The target is a bacterial YfiR family protein: MPSLRGIALAGSISVVLATGAFGEQAAPQDILFGIRHIFPAATKIGVVYPPSQQKKAFEFQDLGAKEGYEVLIGAVKKAKQIKEVYNGMYQAGIKVLVLLGTDPVLDKTLPFLIKASRRDFLPVIGSKEEHVKEGLALAMVKSSDGKWYIAVNDKVCRRLAIKFGEKVQPLLRSIAAQ

The starting binder is a 70-residue minibinder: QDERKEKARKVKRAFKTYKYYKKEYQKFKKKVGGNGDNSKDKASLKFLKQSYIDSLKYFIELYKEFKKSQ

Folding the sequences together gives this model.
Amino acid sequence: MPSLRGIALAGSISVVLATGAFGEQAAPQDILFGIRHIFPAATKIGVVYPPSQQKKAFEFQDLGAKEGYEVLIGAVKKAKQIKEVYNGMYQAGIKVLVLLGTDPVLDKTLPFLIKASRRDFLPVIGSKEEHVKEGLALAMVKSSDGKWYIAVNDKVCRRLAIKFGEKVQPLLRSIAAQ
Amino acid sequence: QDERKEKARKVKRAFKTYKYYKKEYQKFKKKVGGNGDNSKDKASLKFLKQSYIDSLKYFIELYKEFKKSQ
Repeated sequence: MPSLRGIALAGSISVVLATGAFGEQAAPQDILFGIRHIFPAATKIGVVYPPSQQKKAFEFQDLGAKEGYEVLIGAVKKAKQIKEVYNGMYQAGIKVLVLLGTDPVLDKTLPFLIKASRRDFLPVIGSKEEHVKEGLALAMVKSSDGKWYIAVNDKVCRRLAIKFGEKVQPLLRSIAAQ
Repeated sequence: QDERKEKARKVKRAFKTYKYYKKEYQKFKKKVGGNGDNSKDKASLKFLKQSYIDSLKYFIELYKEFKKSQ
């Protein structure tokens, strides 16, 4: 019955592609580890999420609380809502903003977030390398082998005076931007 | 047993988060009463109100799930 082995291999390839190894965001615990060693003085984190990620956003908030973070979460259903959410979180004193998930609505928020981040000196962590290429400071993502890394825009990180702790140095990957 | 304790911890933290947003919303609403017509204050008020509502809904869902596990 050799045909079953061929079917299993095709199924294995499909499972890898379905898990979204390309552009998949790092797990919440890895994001918090990164924040700990990049922004050690930060205790208040903003998280922007699309409606499809609401459960994960609250789970991120709960995980962050267990690690001593105050995590503010804000839904963005339409890109124009980013202004209200960002301004509210910024006024509340967040020190870093996380984009949760890879929903296209978040891609549409980038023109505002890139500008606001540089104006307010507030780092924004994207969910995929494309966000860094477009002008966000960094993103915490998984490679195809499931290991996570930190994509960085060197120019933006210098502008925001971002310093990377020793424990995250092996995870850094500079991304060629515009 | 450990699963039930973790659910109780989540409920307790969700309640704390709800109380935080309720307090911050009420405080900010009072602060910007007749003076709340600038765009940043309006944005902050809308954010806090929505966060208060969403955190309450989430707390209620976790509480119901915890009660079912007993």

The site spans two target helices, one bearing Phe58, Gln61 and Asp62, the other Glu84 through Ala92, plus a strand from Leu72 to Ala75. The binder meets it with two helices of its own. None of these binders has been made or tested; all structures and outcomes are computed.

Each design swaps residues in the reference, the best binder so far, initially the starting sequence.

## Design 1

Problem: How would you characterise the impact of Tyr21→Phe + Phe47→Tyr + Gln50→His on the bound state?

Solution: It is predicted to be stabilised, and this becomes the reference. On helix 2, Tyr47 keeps phenylalanine's packing against target Gly88 and Met89, trades Leu72 for Val85, and hydrogen-bonds to the Ile73 backbone. His50 hydrogen-bonds to target Glu84, where glutamine had no lasting partner. On helix 1, ring 21 shifts from target Leu72 to Ile73. The new hydrogen bonds plausibly help, though no swap is isolated.

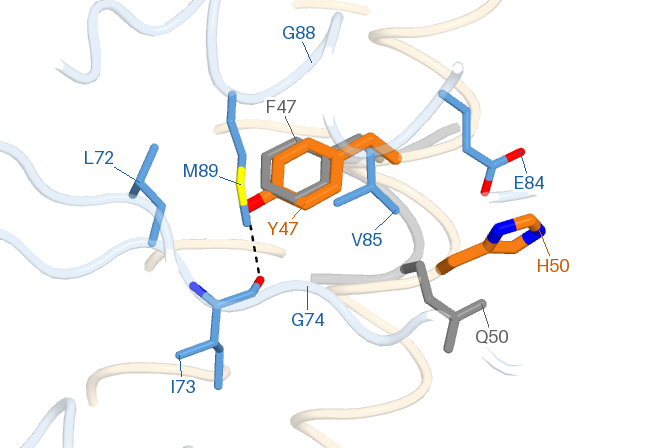
Phe47→Tyr + Gln50→His near target Ile73, Glu84 and Met89, with old side chains gray, new ones orange and target residues blue. Each close-up shows one of several predicted models, with close polar atoms joined by dashes; the description keeps to bonds found in a majority of the models.

## Design 2

Problem: Arg13→Leu + Lys46→Tyr + Tyr47→Met: keep or toss, binding-wise?

Solution: Toss; predicted binding worsens sharply, and no reliable complex emerges. Leucine cannot replace Arg13's salt bridge from helix 1 to target Asp62, and methionine lacks Tyr47's ring and hydroxyl. Lys46's packing on target Glu84 is also at stake, so the cause is uncertain.

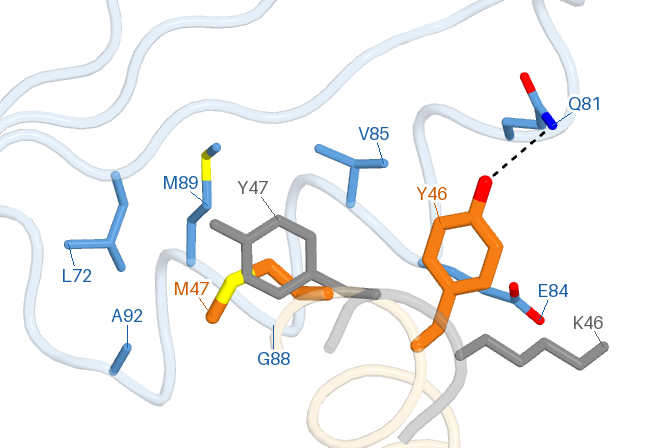
Tyr47→Met + Lys46→Tyr near target Glu84, Val85 and Met89.

## Design 3

Problem: Is Ala43→Phe + Tyr47→Trp + Ser55→Ala an upgrade over the reference for binding?

Solution: No, it is a large predicted downgrade, with the binder's placement left uncertain. Tryptophan may be too bulky for Tyr47's spot against target Gly88, and phenylalanine may crowd Ala43's contact with target Glu84. Ser55 only grazes the target.

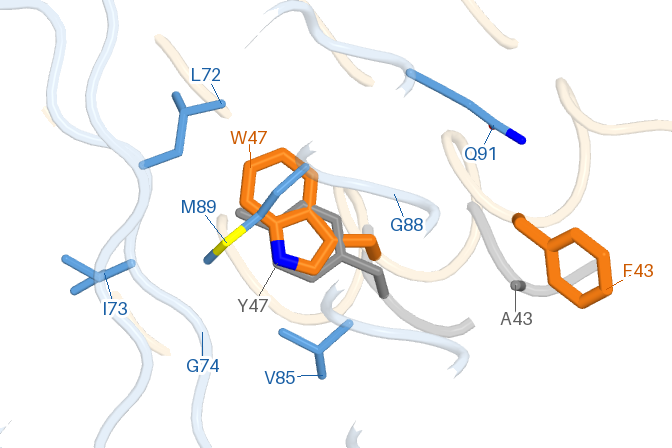
Tyr47→Trp + Ala43→Phe near target Val85, Gly88 and Met89.

## Design 4

Problem: How would binding shift if the binder took on Arg9→Ser + Ala43→Gln + Ser44→Ile?

Solution: It is predicted to strengthen, giving a new reference. Ser9 removes a positive charge near target Lys66. Gln43 adds packing on target Lys83 and a hydrogen bond to Asn87. Ile44 trades serine's hydrogen bond to target Gln91 for packing on Asn87, Gly88 and Gln91. Less repulsion and fuller packing could both contribute.

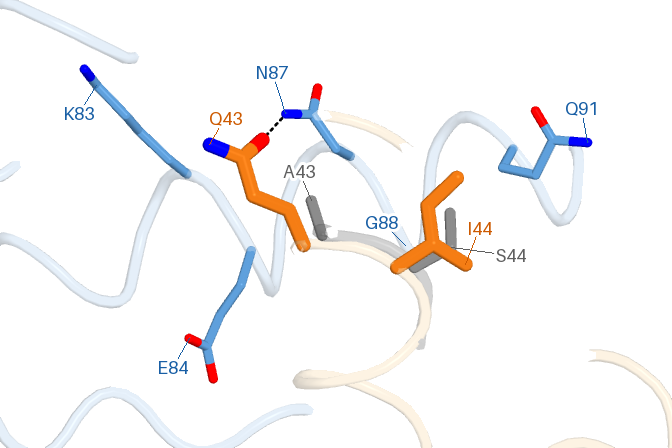
Ser44→Ile + Ala43→Gln near target Asn87, Gly88 and Gln91.

## Design 5

Problem: What does Lys10→Leu + Thr17→Asn do to the bound state?

Solution: It stabilises the modelled complex, and both swaps carry forward. Leu10 gives up a salt bridge with target Glu59 to pack on Lys55 and Phe58. Asn17 still touches that phenylalanine but loses threonine's hydrogen bond to target Gln61, which Arg13 takes over. Arg13 and Ala14 also settle against target Phe58, suggesting that helix 1 benefits from covering this hydrophobic ring.

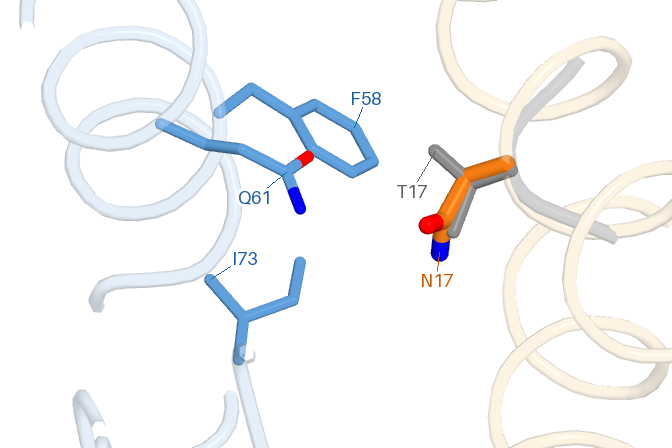
Thr17→Asn near target Phe58 and Gln61, with the old binder laid onto the new pose.

## Design 6

Problem: Gln43→Asn + Tyr47→Pro + Asp54→Glu: keep or toss?

Solution: Toss; binding is expected to be far weaker, and no trustworthy arrangement is found. Proline is the likeliest cause, since it removes Tyr47's ring and hydroxyl and tends to break helices. Asparagine also shortens Gln43, now bonded to target Gln91, while Asp54 has little contact to lose.

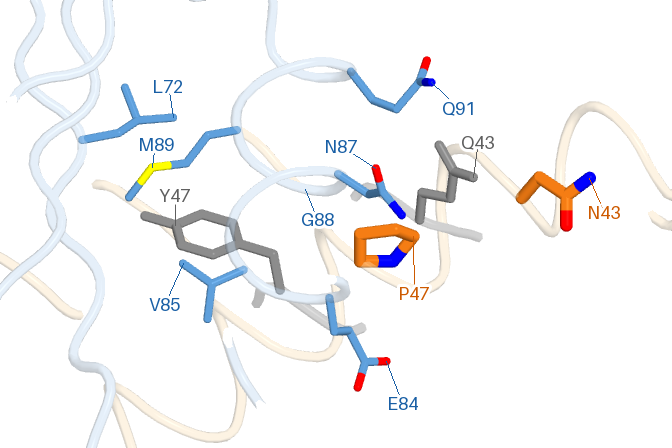
Tyr47→Pro + Gln43→Asn near target Val85, Met89 and Gln91.

## Design 7

Problem: Is Arg13→Ala + Ser51→Ala + Tyr58→Arg an upgrade?

Solution: No, predicted binding falls steeply, and the binder has no convincing position. Alanine cannot reproduce Arg13's contacts with target Phe58, Gln61 and Asp62. Arginine replaces a helix 2 ring that rests on target Gln54 and Phe58. Either loss could matter more than changing Ser51, which just brushes target Ile73.

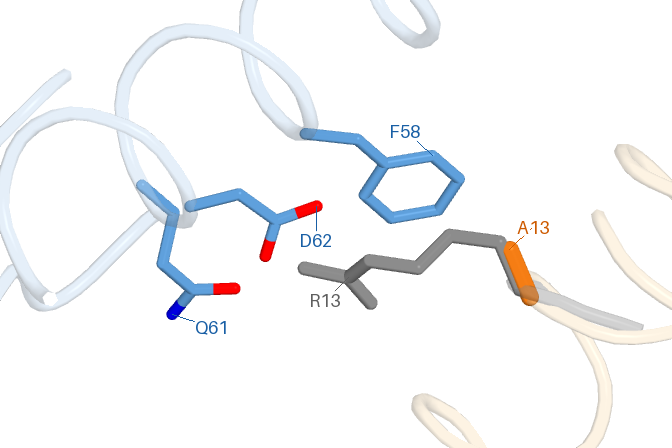
Arg13→Ala near target Phe58, Gln61 and Asp62, with the variant laid onto the earlier design's pose.

## Design 8

Problem: How would binding shift with Asp41→Ser + Gln43→Ala + Tyr58→Phe?

Solution: It is predicted to stay about level, so the reference stands. Ala43 loses the hydrogen bond to target Gln91 but still packs there and on Asn87, suggesting that bond is dispensable. The binder's ring at 58 keeps its contacts, and neither residue at 41 engages the target.

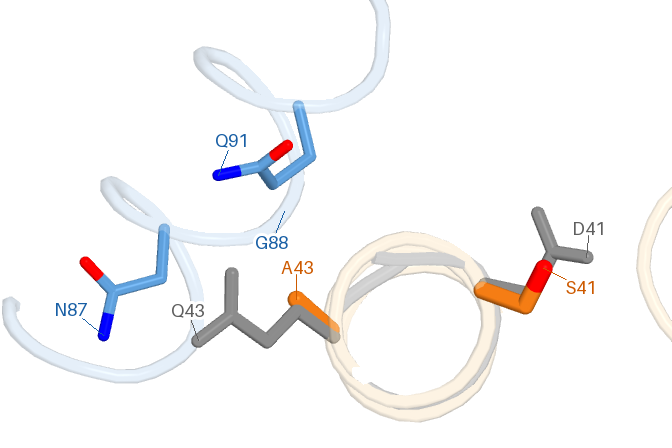
Gln43→Ala + Asp41→Ser near target Asn87, Gly88 and Gln91.

## Design 9

Problem: How would you characterise the impact of Arg13→Tyr + Ile44→Met on the bound state?

Solution: It is strongly destabilised in the prediction, leaving the docking unresolved. Tyrosine offers a packing surface but no charge for target Asp62. Flexible methionine may also fit less well than Ile44 against target Gln91 and Ala92.

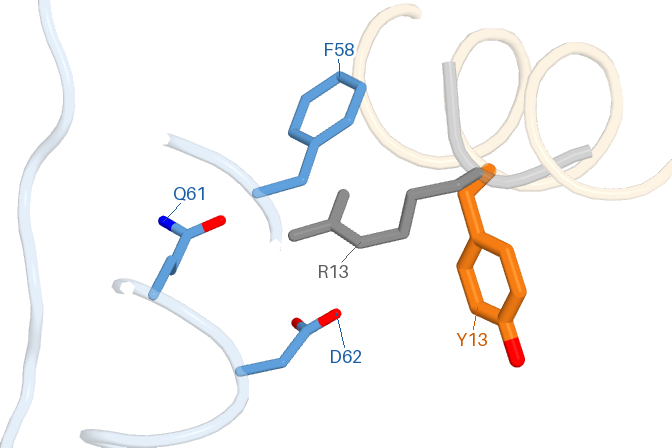
Arg13→Tyr near target Phe58, Gln61 and Asp62, with the variant laid onto the earlier design's pose.

## Design 10

Problem: Phe21→Tyr + Tyr47→Ser: keep or toss, binding-wise?

Solution: Toss; computed binding is much worse, without a dependable complex. Serine has a hydroxyl but probably cannot reach the target's Ile73 backbone or fill the space beside Val85 and Met89. Phe21 packs on Ile73 too, but the starting binder accommodates tyrosine there, so suspicion falls mainly on Ser47.

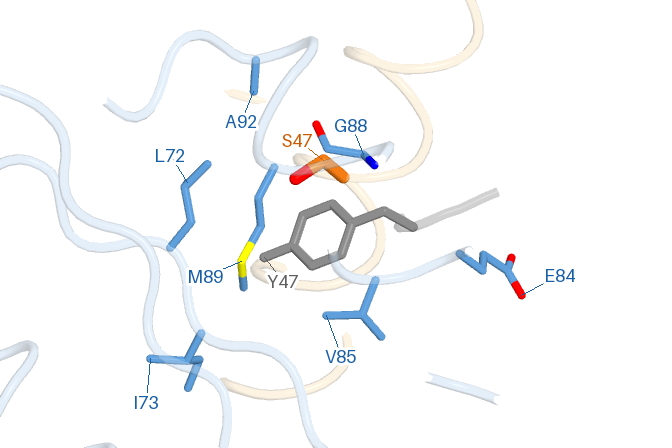
Tyr47→Ser near target Ile73, Val85 and Met89.

## Design 11

Problem: Is Gln43→Ala + Asp54→Met + Lys57→Glu an upgrade over the reference?

Solution: Yes, a predicted upgrade, and it becomes the reference. Met54 packs on target Ala75 and Lys77, whereas aspartate only skimmed the surface. Glu57 puts a negative charge near that lysine, though contact is faint. Ala43 behaves as in the level Design 8, so the gain probably comes from the other swaps.

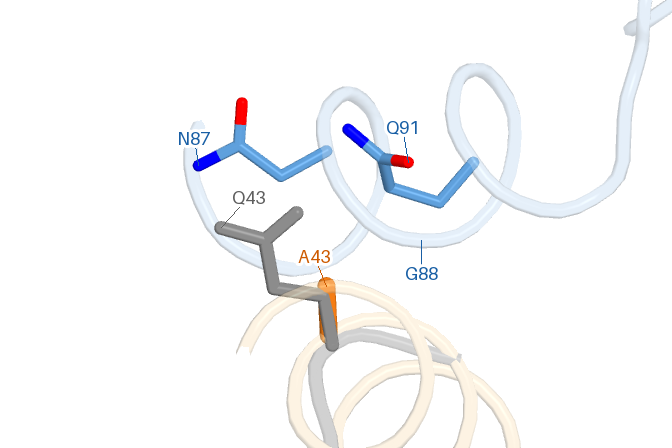
Gln43→Ala near target Asn87, Gly88 and Gln91.

## Design 12

Problem: How would binding shift if the binder took on Asn17→Glu + Ser51→Val + Tyr58→Trp?

Solution: It is expected to weaken, so the reference stays. Trp58 adds contact with target Phe58, Glu17 keeps asparagine's contact with it, and Val51 remains marginal. However, Leu10 and Ala14 leave that target ring, and Arg13 loses its hydrogen bond to target Gln61. Loosening helix 1 seems to outweigh the gains, including a salt bridge from Glu57 to target Lys77.

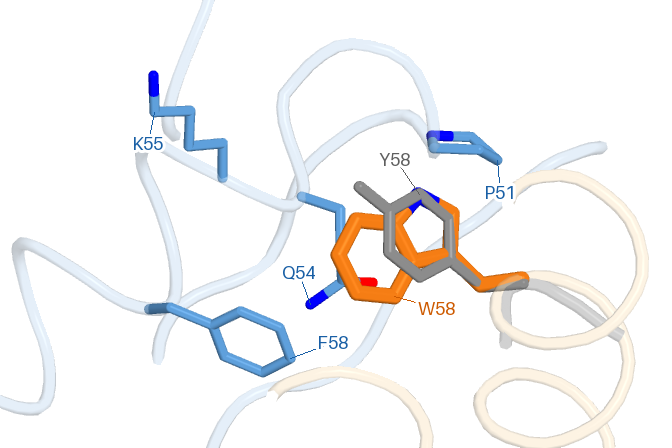
Tyr58→Trp near target Gln54, Lys55 and Phe58.

## Design 13

Problem: What does Val32→Ile + Lys46→Ala + Tyr58→Phe do to the bound state?

Solution: Its predicted stability is essentially unaltered, and the reference remains. Position 32 has no persistent target contact, and position 46 now only grazes target Glu84 with either side chain. The binder's ring at 58 packs on target Gln54 with or without a hydroxyl.

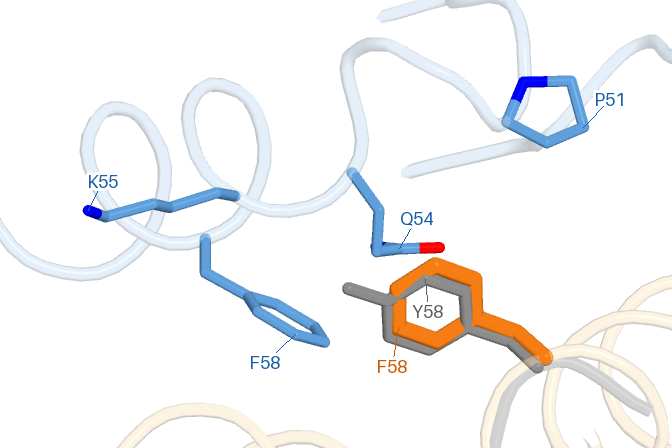
Tyr58→Phe near target Pro51, Gln54 and Phe58.

## Design 14

Problem: Lys5→Glu + Leu62→Lys: keep or toss?

Solution: Either; predicted binding hardly moves, and the swaps are not adopted. Neither position holds onto the target before or after. A salt bridge appears between Glu57 and target Lys77 without evident benefit.

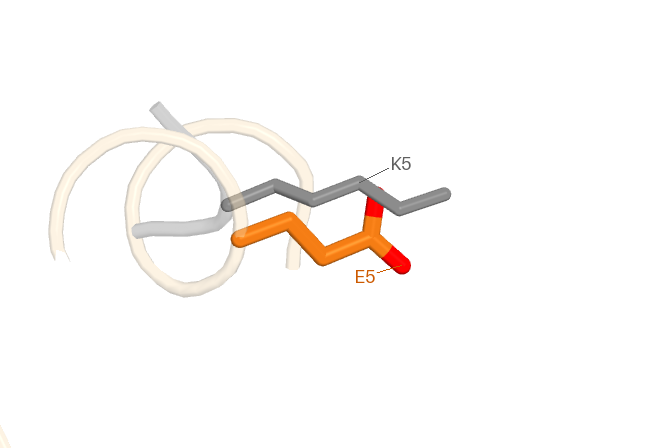
Lys5→Glu, with no target residue close enough to be drawn.

## Design 15

Problem: Is Lys19→Met + Tyr58→Phe + Lys68→Ala an upgrade for binding?

Solution: No, it is a predicted sideways move, leaving the reference in place. Positions 19 and 68 make no sustained target contact, and phenylalanine again preserves the packing on target Gln54.

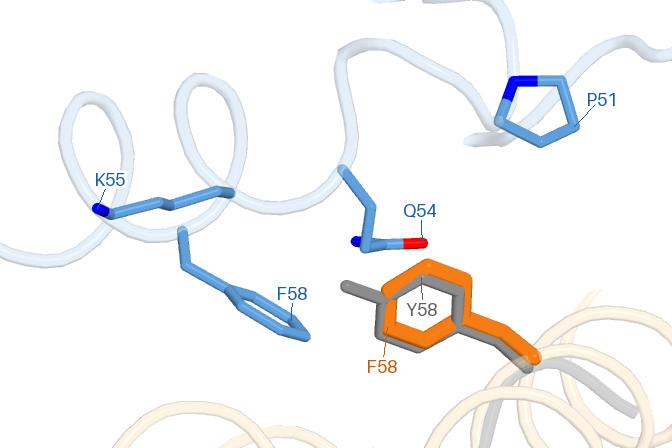
Tyr58→Phe beside target Gln54, Lys55 and Phe58.

## What the target wants

Design 11 is the best overall, with a confidently modelled interface and far better predicted binding than the start: QDERKEKASLVKRAFKNYKYFKKEYQKFKKKVGGNGDNSKDKAILKYLKHSYIMSLEYFIELYKEFKKSQ

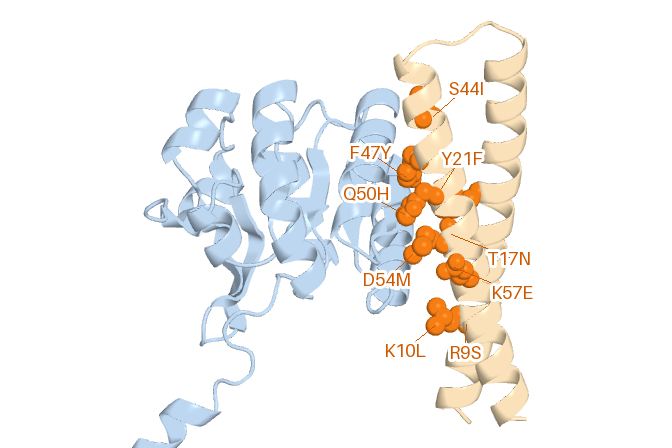
The whole final complex, with the target pale blue, the binder pale orange and side chains that differ from the start as orange spheres.

On helix 1, the predictions favor covering target Phe58 with Leu10, Ala14, Asn17 and Arg13, whose charged tip also binds Gln61 and Asp62. Phe21 supplies hydrophobic packing on target Ile73.

On helix 2, they favor Tyr47, with its ring against target Val85, Gly88 and Met89 and a hydrogen bond to the Ile73 backbone. His50 adds hydrogen bonds to target Glu84 and the Ala75 backbone. Hydrophobic Ile44 and Met54 flank this pair, packing near target Gln91 and Ala75 respectively. Alanine suffices at binder position 43, and either tyrosine or phenylalanine suits 58.

Above all, the predictions argue against replacing Arg13 or Tyr47: every design that does so fares far worse, although each carries other swaps too. They also discourage changes that pull helix 1 off target Phe58, and show little reward for swaps away from the interface.